A phenylalanine stands on a helix of the target, a tetratricopeptide repeat protein from Methanomicrobiales, amid leucine and isoleucine side chains bordered by polar ones. A 65-residue helical minibinder is modelled against this site. Every structure and outcome here is computed, and none comes from a binding measurement.

Target sequence: MQKKIMSISPDAQYFFRLALDAEAGENPQSVLEYFDRAIAMEPAYASAWNEKANFLDQMGELDMALVCYDRALTIDPNAAEAWFNKGLTLKKMGRDEDAVSCINRGIELAIG

Starting binder: MILSEKQKEALLKLFKRAAKRFGDPDSDGFELLEEYAKDLSPDVIEAIRAVIEELLKILSEEKEE

The two are predicted to dock like this:
């Protein structure tokens, strides 16, 4: 029987989807728990780190959001969305020079 | 500079996220995006302005319905 584990495990993807669904109508602890389960199963799940960071930013946890963006960018340094979103979080923190650098990098990567 | 349709779509996706984070998609939010991009080359700034104008047109059409 030929079964391949191509990149992201199905279990990690399942919890990632649960986190996204929970954002629509559940409390914040459920969302973070599901992201953390996905990441525990697949620590190199860049999309999960990025979306966890987006949610943390939305909840006002800006320092934690930056940590999660940096993890996503360590996994995929060319993730235009992660660069751009990190810049938006930095702007909220008043770190304008760092924000400009990250936003410009995200734009450059999106343009290709 | 002239952006391809793929490049326009990529920028539009990013800018839609910014609009959601900063709330109202009116002029103040998008003027901030242009201010942050001012260190980019003039060709890129012009392309960004065109994408922002397209986004504002799309958002205004959605509000009319």
């Amino acid at each position: 029987m030929q079964k391949k584990i191509m990149s992201i495990s199905p279990d990690a993807q399942y919890f990632f989807r649960l986190a996204l669904d929970a954002e629509a109508g559940e409390n914040p602890q459920s969302v973070l728990e599901y992201f953390d389960r996905a990441i525990a199963m697949e620590p190199a799940y860049a999309s999960a780190w990025n979306e966890k960071a987006n949610f943390l930013d939305q909840m006002g946890e800006l320092d934690m959001a930056l940590v999660c963006y940096d993890r996503a960018l360590t996994i995929d340094p060319n993730a235009a969305e992660a660069w751009f979103n990190k810049g938006l979080t930095l702007k909220k923190m008043g770190r304008d020079e760092d924000a400009v650098s990250c936003i410009n990098r995200g734009i450059e990567l999106a343009i290709g | 500079m002239i952006l391809s349709e793929k490049q326009k779509e990529a920028l539009l996706k990013l800018f839609k996220r910014a609009a959601k984070r900063f709330g109202d998609p009116d002029s103040d939010g998008f003027e901030l995006l242009e201010e942050y991009a001012k260190d980019l080359s003039p060709d890129v700034i012009e392309a960004i302005r065109a994408v922002i104008e397209e986004l504002l047109k799309i958002l205004s059409e959605e509000k009319e319905e």

Each mutant is made from the incumbent, the best design so far, and compared with it.

What does K13R+L14M+R17Q do in the binder's first helix? The modelled interface improves, and this mutant becomes the incumbent. M14 keeps the leucine's contacts with target E81 and F84 and also reaches G106, I107 and A110. R13 preserves the salt bridge to target E81, while Q17 gives up the one to target E51. The longer, flexible methionine plausibly fills the nonpolar surface better, but no single mutation can take the credit.

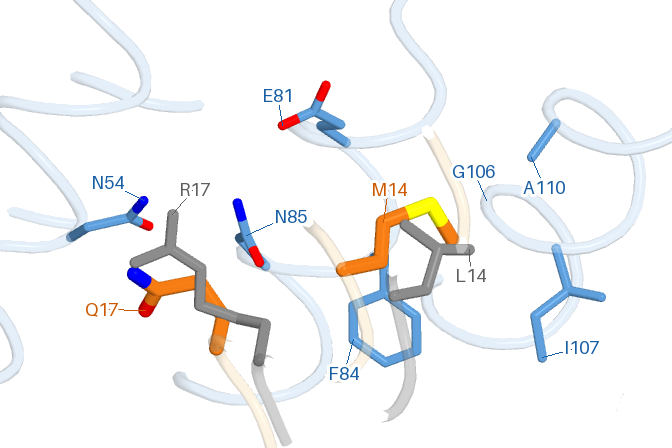
L14M and R17Q near target E81, F84 and I107, with old side chains gray, new ones orange and target residues blue. The close-ups each come from a single predicted structure, whose polar contacts are dashed; the text follows the consensus of the predictions, so the two can differ.

How does L32M fare in the second helix? It is computed to be favorable and is kept. Leucine only grazes target K91, whereas methionine rests against both K91 and I103, probably thanks to its extra reach.

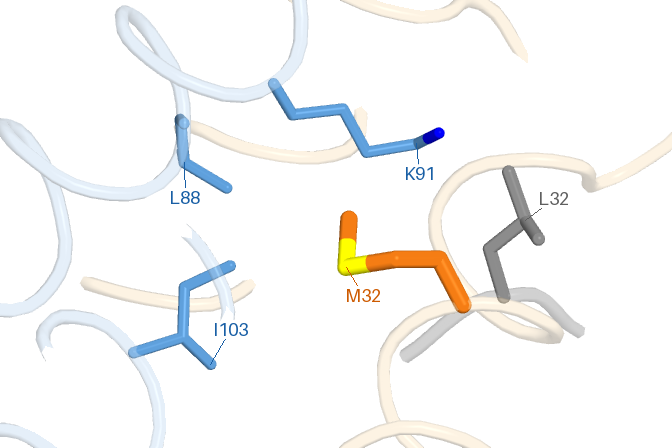
L32M beside target L88, K91 and I103.

What about Y36H, one turn further along? This mutation is predicted to weaken binding and is dropped. Tyrosine lies against target K91, A99, V100 and I103, and its backbone hydrogen-bonds to N104. Histidine retains only V100, suggesting that the smaller, more polar ring covers this patch poorly.

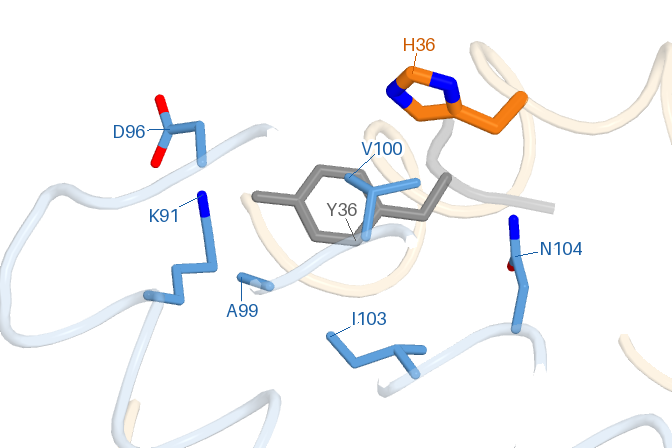
Y36H with target K91, V100, I103 and N104.

What follows from F15Q in the first helix? The modelled interface deteriorates sharply, so the incumbent stays. Phenylalanine meets the ring of target F84, while glutamine finds no lasting partner, and binder M14 loses target G106. New contacts elsewhere with target I107 and I111 apparently cannot replace the aromatic pairing.

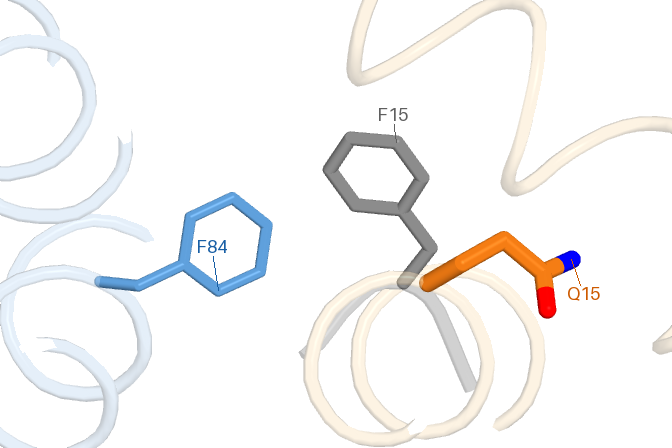
F15Q next to target F84.

How does the same helix take F22H? The mutant is less likely to bind, by the model, and is set aside. Phenylalanine leans on target L88, K91 and K92. Histidine hydrogen-bonds to target N54, D57, Y69 and N85, but the binder shifts: its R13 loses the salt bridge to target E81, and its A18 leaves target L88. The new polar bonds seem not to repay that disturbance.

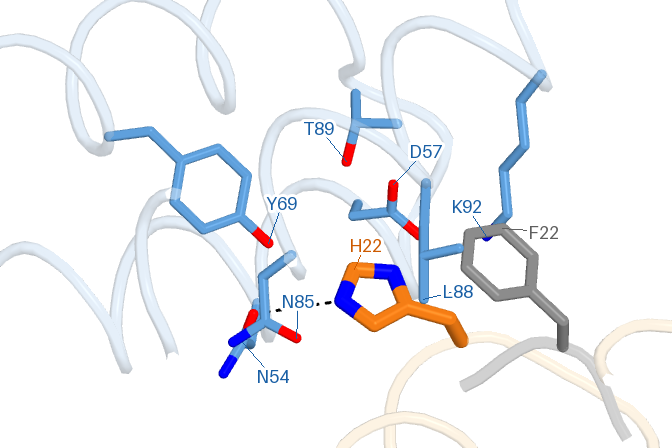
F22H near target N54, D57, Y69 and N85, with the old binder laid onto the new pose.

What comes of S41P+V51I, in a loop and the third helix? The pair is predicted to strengthen binding and is carried forward. Neither position holds a steady contact with the target, before or after. Binder L3 gains target I111 while binder M32 loses target I103, which hardly explains the result. Proline may stiffen the loop, though neither mutation is tested alone.

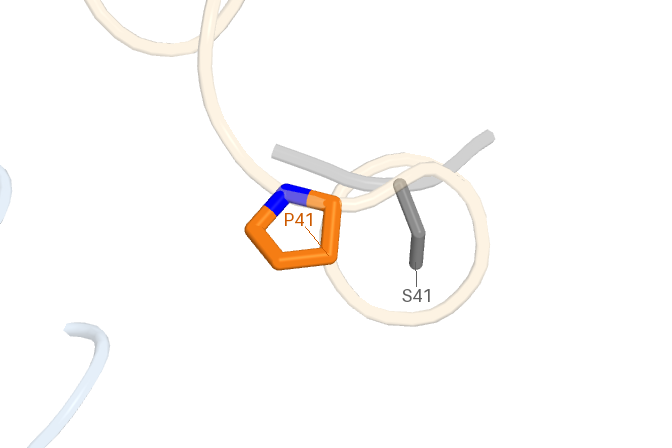
S41P, with no target residue close enough to be drawn.

What happens with L11F in the first helix? It is computed to be strongly unfavorable and is discarded. Leucine touches target A110, and phenylalanine adds I107 and I111. However, binder L3 and Q7 lose their packing against target I111, and binder M14 loses target G106. The bulky ring seems to gain contacts at its neighbors' expense.

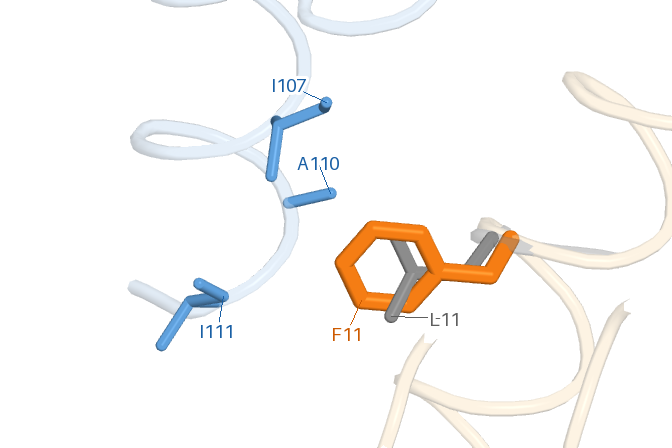
L11F against target I107, A110 and I111.

Where does K20R+F30H lead? By the model, this mutant is far less likely to bind, and the incumbent stands. Position 20, in the first helix, merely brushes target Q58 with either side chain, and loop position 30 has no stable target contact. Binder M1, F15 and L40 lose target I111, I107 and N104, respectively, but the local contacts do not say why.

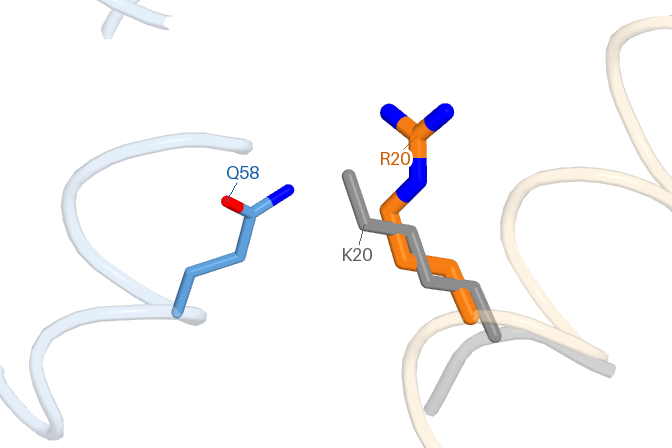
K20R near target Q58.

What is the effect of L40Y, in the loop after the second helix? Predicted binding weakens greatly, so leucine stays. It sits against target N104 and E108, whereas tyrosine lies on I111 instead. Binder Y36 loses target A99 and its backbone bond to N104, and binder I48 loses target I107. The larger ring may not fit where leucine does.

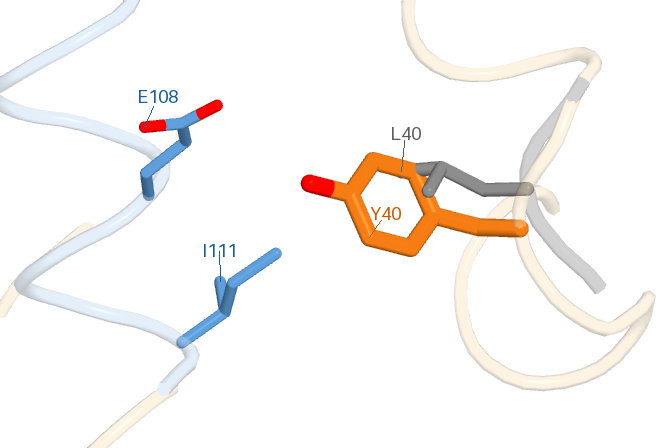
L40Y with target E108 and I111, the old binder laid onto the new pose.

And K16R, in the first helix? The modelled interface improves, making this mutant the incumbent. Neither lysine nor arginine steadily touches the target, and the charge is unchanged, so the contacts leave the gain unexplained.

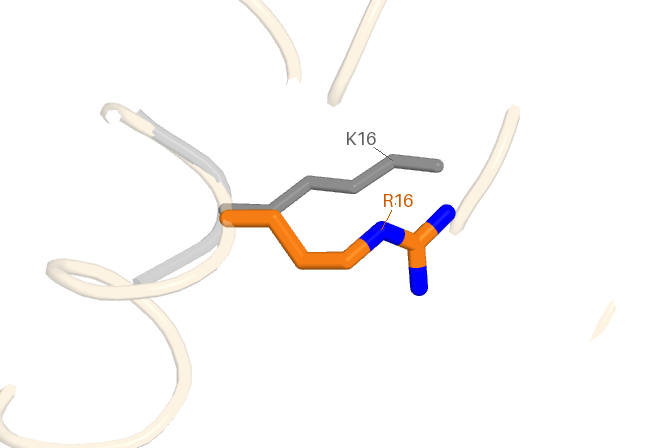
K16R, with no target residue near enough to show.

How do the two mutations of L11F+Y36H behave together? They are computed to be very unfavorable, and neither is kept. F11 adds target I107, but binder L3 and Q7 again lose their packing on target I111. H36 holds target K91 and I103 while giving up A99, V100 and the backbone bond to N104. Both patterns echo the single mutants.

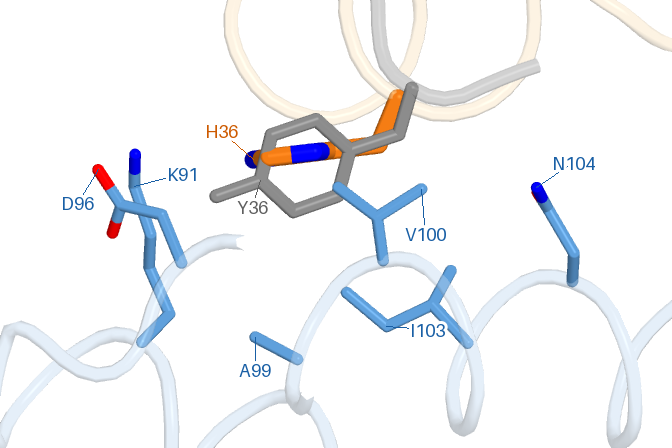
Y36H in the double mutant, with target K91, V100 and I103.

What does Y36H alone do to the present incumbent? It is predicted to weaken binding markedly and is dropped. This time histidine keeps target K91, V100 and I103, yet A99 and the bond to N104 still go, and binder F15 loses target I107. Touching much of the same patch appears insufficient.

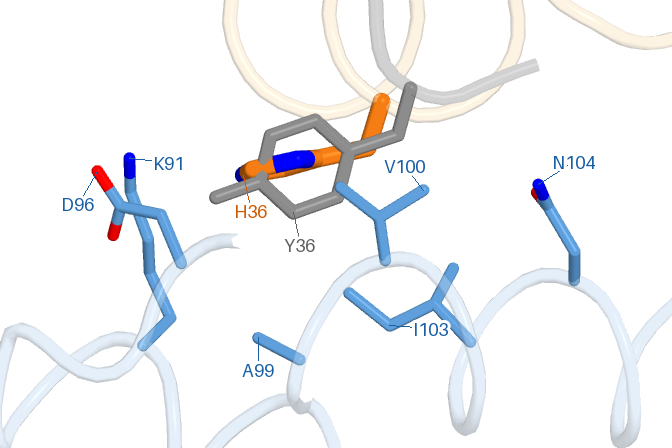
Y36H alone, with target K91, A99, V100 and N104.

How does K20R+Y36F+L40Y turn out? The modelled interface deteriorates badly, and the incumbent remains. R20 still only skims target Q58. F36, lacking the hydroxyl, keeps target V100 and I103 and gains I107, but loses K91, A99 and the backbone bond to N104. Y40 hydrogen-bonds to the backbone of target N104 and moves its packing to I107 and I111. The blame cannot be divided, although L40Y is already unfavorable alone.

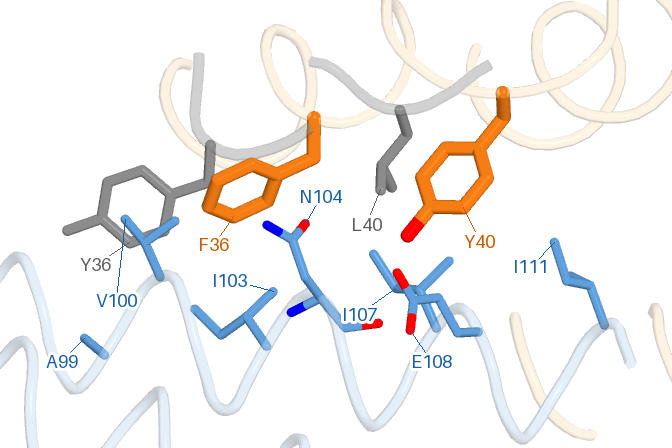
Y36F and L40Y among target V100, I103, N104, I107 and I111.

What if L11F is made by itself on this incumbent? The mutant is much less likely to bind, by the model, and is rejected. Phenylalanine adds target I107 to the leucine's A110 and I111, while binder L3, Q7 and M14 shed the same contacts as in the earlier single mutant. The repetition supports crowding as the cause.

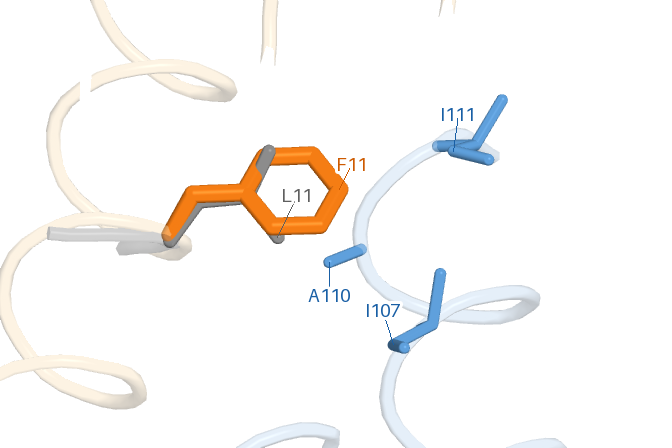
L11F beside target I107, A110 and I111.

What does L33M bring to the second helix? It is computed to be unfavorable and is not kept. Both side chains contact target F84, so methionine gains no partner, while binder L40 loses target N104. Flexibility without added coverage may be a cost here.

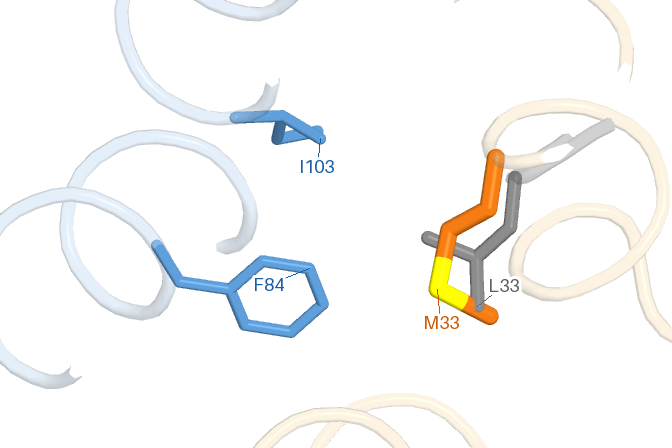
L33M with target F84 and I103.

How does the loop mutation D39L fare? Predicted binding weakens substantially, and aspartate stays. It has no steady target contact, and leucine only grazes target V100 and N104. Binder M14, F15 and R21 lose target A80, I107 and K92, respectively. These distant losses may reflect an altered loop, but the contacts give no direct explanation.

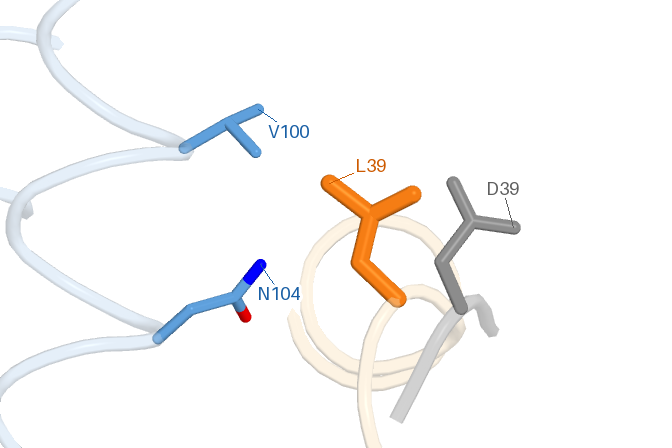
D39L near target V100 and N104.

The best design overall carries K13R+L14M+K16R+R17Q+L32M+S41P+V51I. By the model it is far more likely to bind than the starting binder, and its interface is predicted with confidence.

Final binder: MILSEKQKEALLRMFRQAAKRFGDPDSDGFEMLEEYAKDLPPDVIEAIRAIIEELLKILSEEKEE

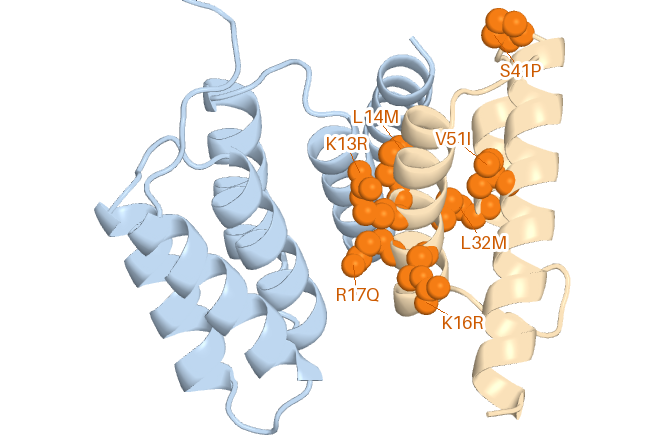
The whole final complex, with the target pale blue, the binder pale orange and side chains that differ from the start as orange spheres.

The predictions favor a binder that covers target F84, L88, I107 and I111 with well-fitted nonpolar side chains. On the binder's first helix, that means leucine at 11, methionine at 14 (introduced with two other mutations) and phenylalanines at 15 and 22. Polar contacts frame this core: binder Q7 bonds to the backbone of target I111, binder R13 pairs with target E81, and binder R21 pairs with target D57 while bonding to N54, Y69 and T89. Further along the binder, the model prefers methionine at 32, leucine at 33 and 40, and tyrosine at 36, spanning target K91, A99, V100 and I103.

The predictions argue against aromatic bulk at binder positions 11 and 40, polar replacements for the rings at 15 and 22, histidine at 36 and leucine in place of D39. They tend to favor an added contact when the neighboring binder residues keep their own.